The target is a bacterial HTH araC/xylS-type domain-containing protein.

Target sequence: MQAHLDTDLSLDDLAQQVGMSTYHFSRLFKQSTGESPNQYVVRLRIEAAKRLLRETDLGVLEVASSVGYNSPSHLATQFKPLTGVTPSAYRHTR

Starting nanobody, numbered sequentially: QVQLQESGGGLVQAGGSLRLSCAASEHLANFLLLGWFRQAPGKEREFVAAILWDGGASYYADSVKGRFTISRDNAKRTQYLQMSSLKPEDTAVYYCAARSLSYTSSSRDGFNYWGQGTQVTVSS

Predicted starting complex, target first:
Amino acid sequence: MQAHLDTDLSLDDLAQQVGMSTYHFSRLFKQSTGESPNQYVVRLRIEAAKRLLRETDLGVLEVASSVGYNSPSHLATQFKPLTGVTPSAYRHTR
Amino acid sequence: QVQLQESGGGLVQAGGSLRLSCAASEHLANFLLLGWFRQAPGKEREFVAAILWDGGASYYADSVKGRFTISRDNAKRTQYLQMSSLKPEDTAVYYCAARSLSYTSSSRDGFNYWGQGTQVTVSS
């Protein structure tokens, strides 16, 4: 199996552990938080990445893995739309 | 290495209350969900409660709704389970658990970090 497919978090498994279908879990999640589970996870990961970039000397690869992305380019793909800049640029502005 | 440590278990009479704590070795912002499960002798582990790390939503098993409350204190890196109106059927080992934002190659089962458990015994 391809490694990047094996590293994805399975929200289906979370829904099952709380006794819900994925569909029901996602709807209640969005009703409670205003976001889909996927949107919420991306937002949290990017906020955690911003903290690590500001507060540590960790390389971008290690930042990416620490917040759940497979590579610096995967992090950048999610980071730039939400912050306007790349992870490297974000670090250099502070 | 994330570590979770439960405390606060013990013996309590039916109708009583007990507060479980679970200390984490990392900031709670590194997790998506925090939760509690329980396992009675001879039964499978079952879900009790979960909370988003930022407090936006909480989830409860039907058997504990209205009696148990999950919460967290991010500054202390601790989640709590407040149990009230306890019944003998609540007797179990209670495990705290967390779902990290990061991936591991072995983490496909929802919650990927678990404490060692704390015994709660409710006498009639």
């Amino acid at each position: 199996m391809q490694a990047h497919l094996d590293t994805d978090l399975s929200l289906d498994d979370l829904a099952q552990q709380v006794g819900m279908s994925t569909y029901h879990f996602s709807r209640l999640f969005k009703q409670s938080t205003g976001e889909s589970p996927n949107q919420y996870v991306v937002r949290l990961r990017i906020e955690a990445a911003k903290r690590l970039l500001r507060e540590t000397d960790l390389g971008v690869l290690e930042v990416a893995s620490s917040v759940g992305y497979n590579s610096p380019s995967h992090l950048a793909t999610q980071f730039k739309p939400l912050t306007g800049v790349t992870p490297s640029a974000y670090r250099h502005t502070r | 290495q994330v570590q979770l440590q439960e405390s606060g278990g013990g013996l309590v009479q039916a109708g009583g209350s007990l507060r479980l704590s679970c200390a984490a070795s990392e900031h709670l912002a590194n997790f998506l969900l925090l939760g509690w499960f329980r396992q009675a002798p001879g039964k499978e582990r079952e879900f009790v409660a979960a909370i988003l790390w930022d407090g936006g939503a909480s989830y409860y098993a039907d058997s504990v709704k209205g009696r148990f409350t999950i919460s967290r204190d991010n500054a202390k890196r601790t989640q709590y389970l407040q149990m009230s109106s306890l019944k003998p059927e609540d007797t179990a080992v209670y495990y705290c658990a967390a779902r990290s934002l990061s991936y591991t190659s072995s983490s496909r089962d929802g919650f990927n970090y678990w404490g060692q458990g704390t015994q709660v015994t409710v006498s009639s």

All structures and binding effects are computed, not measured.

## Candidate 1

The binder changes L to I at position 52 (CDR2) and F to L at position 111 (CDR3). L52 rests on target F29 and Y40, and F111 on target L14 and Q17. Predicted affinity decreases, so the starting design remains the current lead. No reliable binding mode emerges; altered branching or the lost ring may loosen packing.

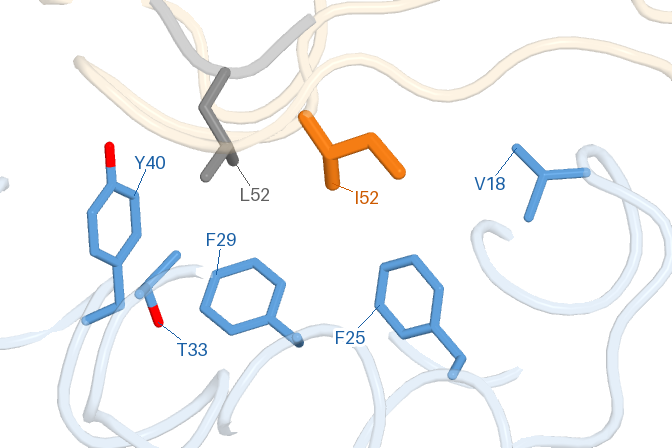
L to I at position 52 (old side chain gray, new orange), overlaid on the earlier pose beside target F29 and Y40 (blue). Dashes in these pictures mark polar contacts in a single prediction; the text follows the consensus of the predictions, so the two can differ.

## Candidate 2

N to E at position 30 (CDR1) accompanies two CDR2 mutations, W to V at position 53 and D to W at position 54. N30 grazes target R51, W53 contacts target L44, and D54 hydrogen-bonds to target Y40. The combination is predicted to weaken binding and is dropped. Its placement is uncertain, though lost aromatic packing or hydrogen bonding could contribute.

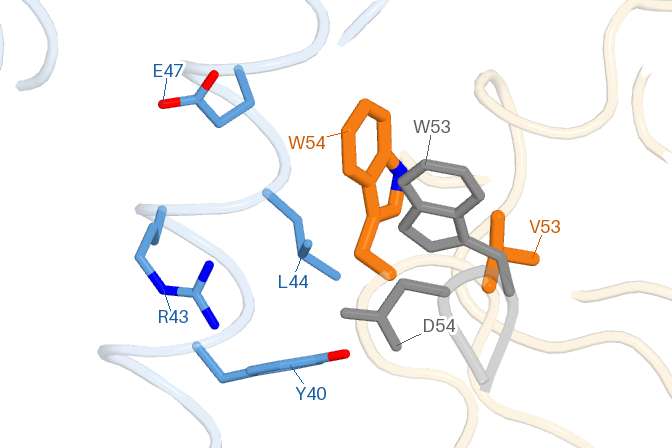
W to V at position 53 and D to W at position 54, near target Y40 and L44.

## Candidate 3

L to M at position 52 is paired with L to I at position 101 (CDR3). The former leucine contacts target F29 and Y40, the latter target L44 and R45. The modelled interaction gets weaker, and neither is kept. No dependable pose results. Both replacements are hydrophobic, suggesting that shape matters at one or both sites.

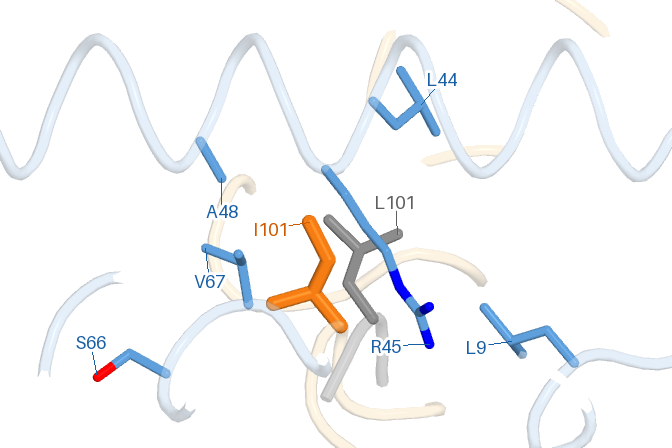
L to I at position 101, near target L44 and R45.

## Candidate 4

G to S at position 110 alters a CDR3 residue that skims target D13, L14 and Q17. Predicted affinity increases, making this the current lead. Serine itself makes only light contact. Elsewhere, binder L32 gains a backbone hydrogen bond to target Y40 and packing on target L44, while binder D54 leaves Y40. Serine may act indirectly, restricting a loop that glycine leaves flexible.

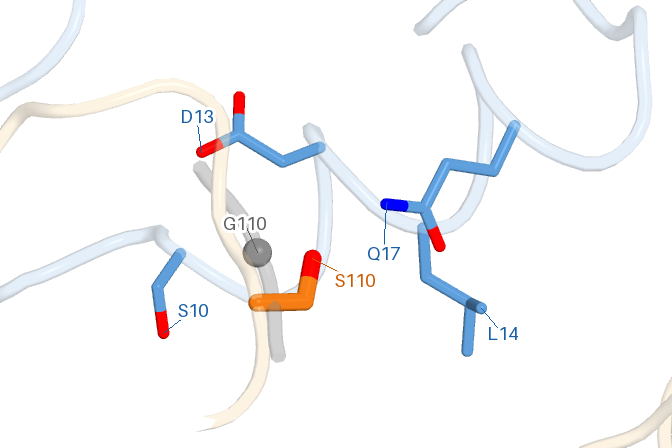
G to S at position 110, near target D13, L14 and Q17.

## Candidate 5

S to V at position 102 affects a CDR3 residue lying loosely against target residues 65–68. It is predicted to be severely damaging and is discarded. The binder cannot be placed reliably; branched valine may suit this loop less well than small, polar serine.

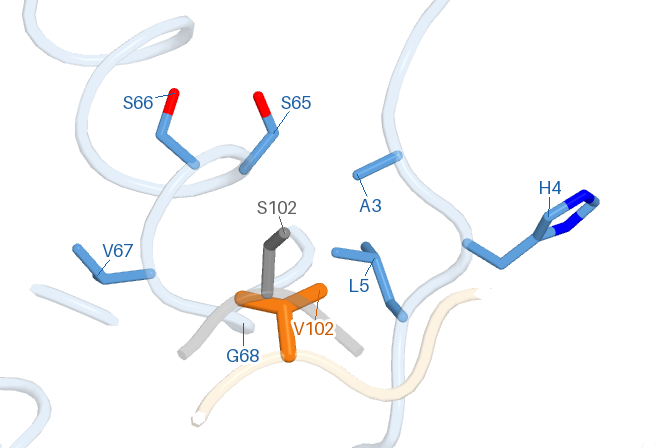
S to V at position 102, near target S65 through G68.

## Candidate 6

This candidate combines A to R at position 29 (CDR1) with Y to Q at position 59 (CDR2). A29 brushes target R51, and Y59 lies against target L14 and F25. The pair is expected to reduce affinity sharply and is dropped. The pose is unresolved, but charge repulsion or lost aromatic packing could be responsible.

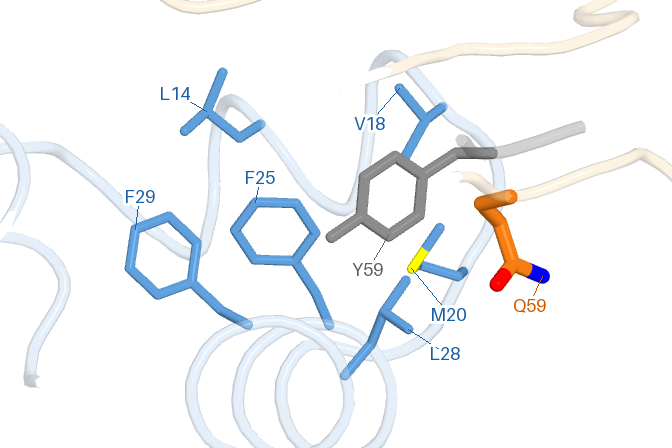
Y to Q at position 59, near target L14, V18 and F25.

## Candidate 7

L to N at position 33 replaces a CDR1 side chain contacting target L11 and L14. Predicted affinity decreases greatly, and the current lead stands. Although the new contacts are uncertain, a polar amide probably matches these leucines poorly.

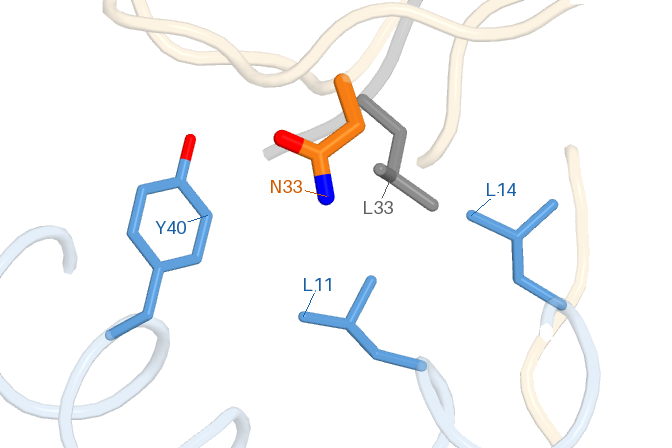
L to N at position 33, overlaid on the earlier pose beside target L11 and L14.

## Candidate 8

L to I at position 52 joins two CDR3 mutations, R to L at position 108 and S to L at position 110. L52 contacts target F29 and Y40, while R108 and S110 skirt the surface around target D13 and Q17. The modelled interaction gets much weaker, and none is retained. Without a credible pose the cause is unclear, though leucines may fit that polar patch badly.

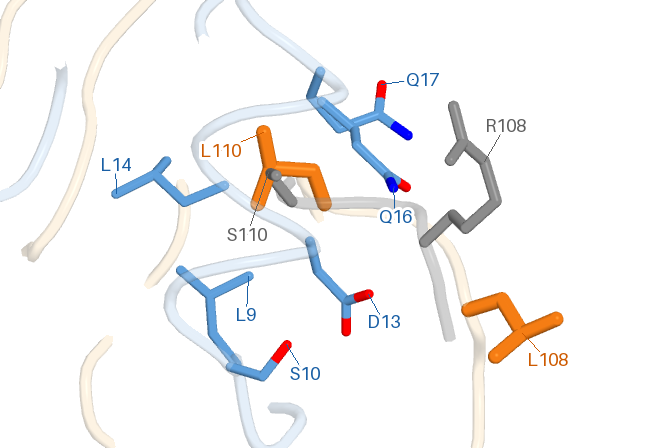
R to L at position 108 and S to L at position 110, near target D13 and Q17.

## Candidate 9

The mutations are G to A at position 56 (CDR2) and S to R at position 107 (CDR3). G56 lightly touches target S32 and T33, as S107 does target D13. Together they are predicted to strengthen binding and enter the current lead. Both new residues remain peripheral, while target Y40 trades hydrogen bonds with binder L32 and W53 for one with D54. These contacts offer no clear explanation, though arginine may complement the acidic surface nearby.

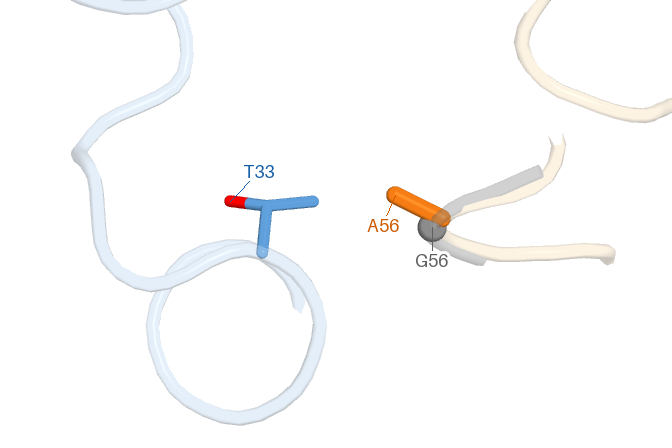
G to A at position 56, near target T33.

## Candidate 10

L to V at position 52 comes with L to F at position 101. L52 contacts target F29 and Y40; L101 meets target L44 and R45. Predicted affinity decreases steeply, so both leucines stay. Binder F101 reaches additional target residues, including A48 and V67, but the pose shifts: binder V52 moves to target L44, and binder L32 and L33 lose packing. The new contacts apparently cannot offset that displacement.

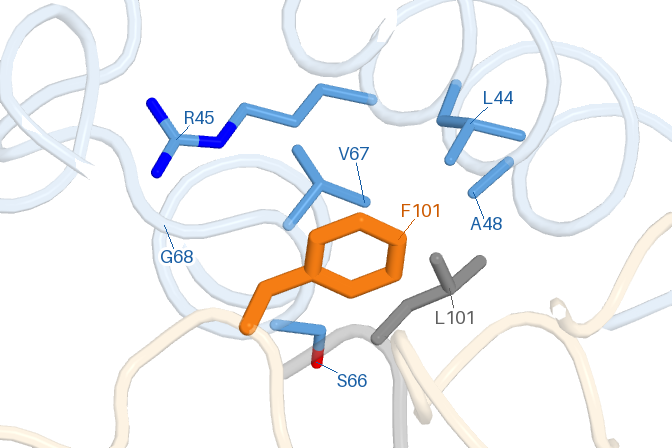
L to F at position 101, near target L44, A48 and V67.

## Candidate 11

CDR2 receives L to I at position 52, W to L at position 53 and D to E at position 54. The original residues cover target F29, Y40 and L44. The set is predicted to be highly damaging and is rejected. No trustworthy pose is found; this loop may depend on exact side-chain shapes.

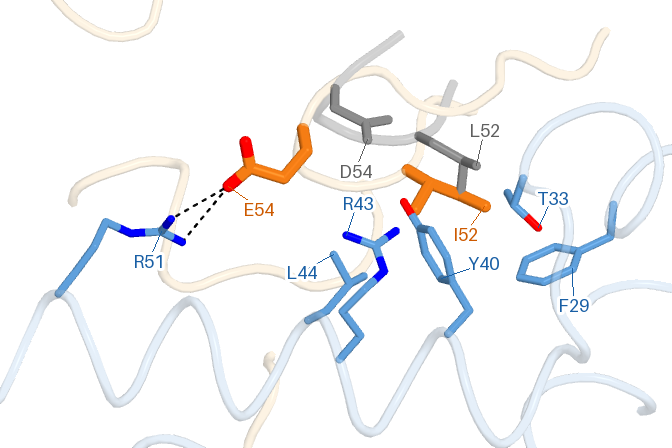
L to I at position 52 and D to E at position 54, near target F29, Y40 and R43.

## Candidate 12

A to V at position 57 (CDR2) accompanies S to T at position 105 (CDR3). A57 grazes target S32 and T33, and S105 target L9. The pair is predicted to weaken binding substantially, leaving the current lead unchanged. Placement becomes uncertain, and such light original contacts do not explain the loss.

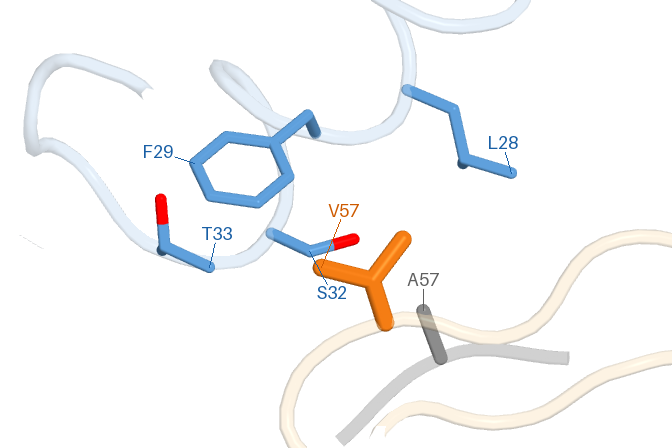
A to V at position 57, near target S32 and T33.

## Candidate 13

CDR1 takes F to L at position 31 and L to W at position 33, while CDR3 takes D to Q at position 109. F31 has no consistent partner, L33 contacts target L14, and D109 forms a backbone hydrogen bond to target D13. The modelled interaction gets stronger, and all three carry forward.

Binder W33 spans target S10, L11 and L14, whereas L31 and Q109 make only glancing contact. Binder L32 and W53 regain backbone hydrogen bonds to target Y40. Broader hydrophobic coverage or less negative charge near target D13 could help, but no mutation is isolated.

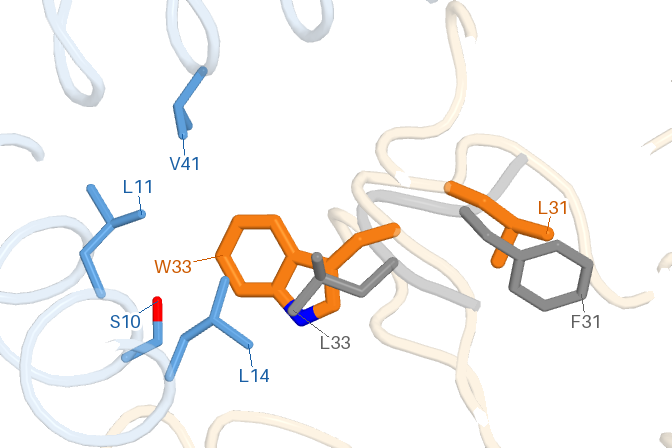
F to L at position 31 and L to W at position 33, near target L11, L14 and V41.

## Candidate 14

S to G at position 110 removes a serine that now hydrogen-bonds to target D13 and sits against target L14. The reversion is expected to reduce affinity, so serine stays. Glycine makes no lasting contact, and binder W33 loses target L11. A new salt bridge between binder R99 and target D13 seemingly fails to compensate.

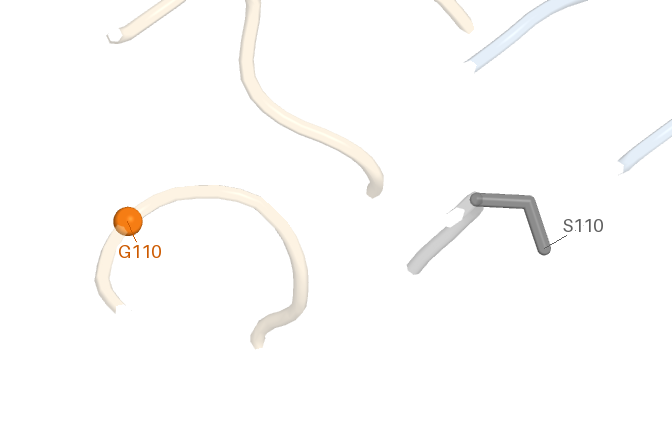
S to G at position 110, with the earlier binder overlaid on the new pose.

## Candidate 15

L to M at position 101 changes a residue nestled against target L44, R45 and V67. It is predicted to be advantageous and joins the current lead. Methionine keeps those contacts and a backbone hydrogen bond with target G68, while also reaching target A48. Its flexible, unbranched chain probably fills this site without disturbing the surrounding interface.

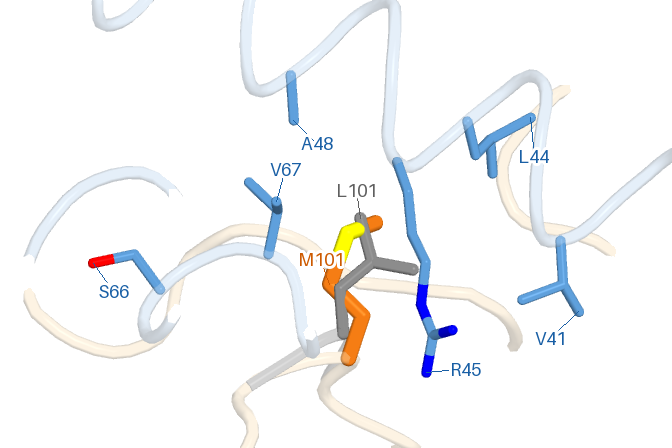
L to M at position 101, near target L44, A48 and V67.

## Candidate 16

L to V at position 32 shortens a CDR1 residue that contacts target V41 and L44 and forms a backbone hydrogen bond to target Y40. Predicted affinity decreases sharply, and leucine is retained. Valine scarcely reaches these partners, and binder W53 loses its hold on target Y40 and L44. Leucine's length therefore appears to support both loops.

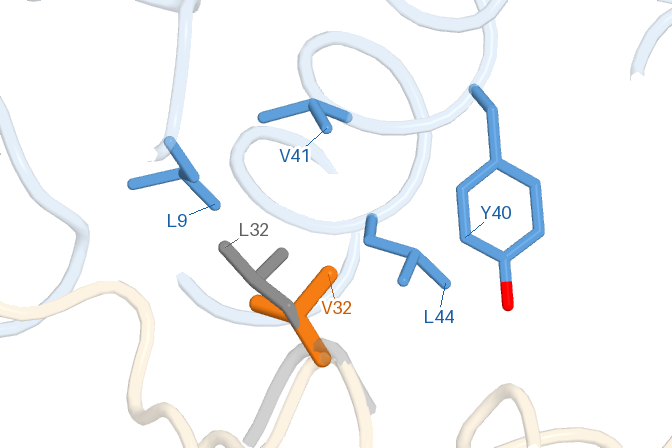
L to V at position 32, near target Y40, V41 and L44.

## Final design and target preferences

Candidate 15 is the best overall, with predicted binding far stronger than at the start. It carries the new residues L31, W33, A56, M101, R107, Q109 and S110.

Final sequence: QVQLQESGGGLVQAGGSLRLSCAASEHLANLLWLGWFRQAPGKEREFVAAILWDGAASYYADSVKGRFTISRDNAKRTQYLQMSSLKPEDTAVYYCAARSMSYTSSRRQSFNYWGQGTQVTVSS

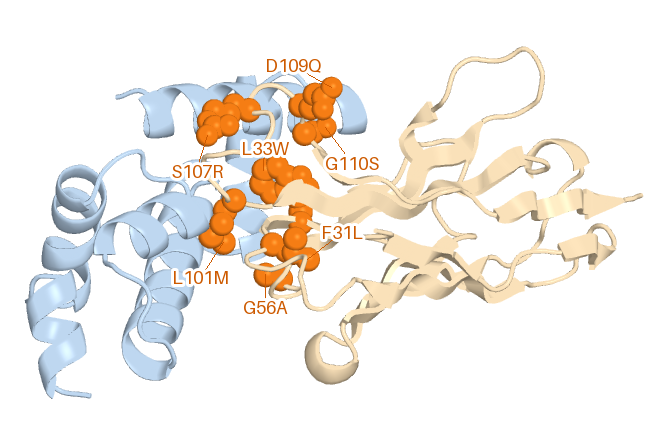
The final complex, with the target pale blue, the binder pale orange and mutated side chains as orange spheres.

The predictions favor well-fitted hydrophobic side chains against the target's helices: binder L32 on target V41 and L44, and flexible M101 among target L44, A48 and V67. The favored design also places W33 on target L11 and L14, L52 on target F29 and Y40, W53 on target L44, and Y59 on target V18 and F25, although these choices are never tested singly.

Around this core, the models favor a small hydrogen-bonding serine at binder position 110, facing target D13. The final model adds salt bridges from binder D54 to target R43 and binder R107 to target D6, plus backbone pairing of binder M101 and Y103 with target G68 and S65, respectively.

The predictions argue against valine at binder positions 32 or 102, asparagine at 33 and glycine at 110. Replacing binder L52 also warrants caution, since every combination that does so lowers predicted affinity.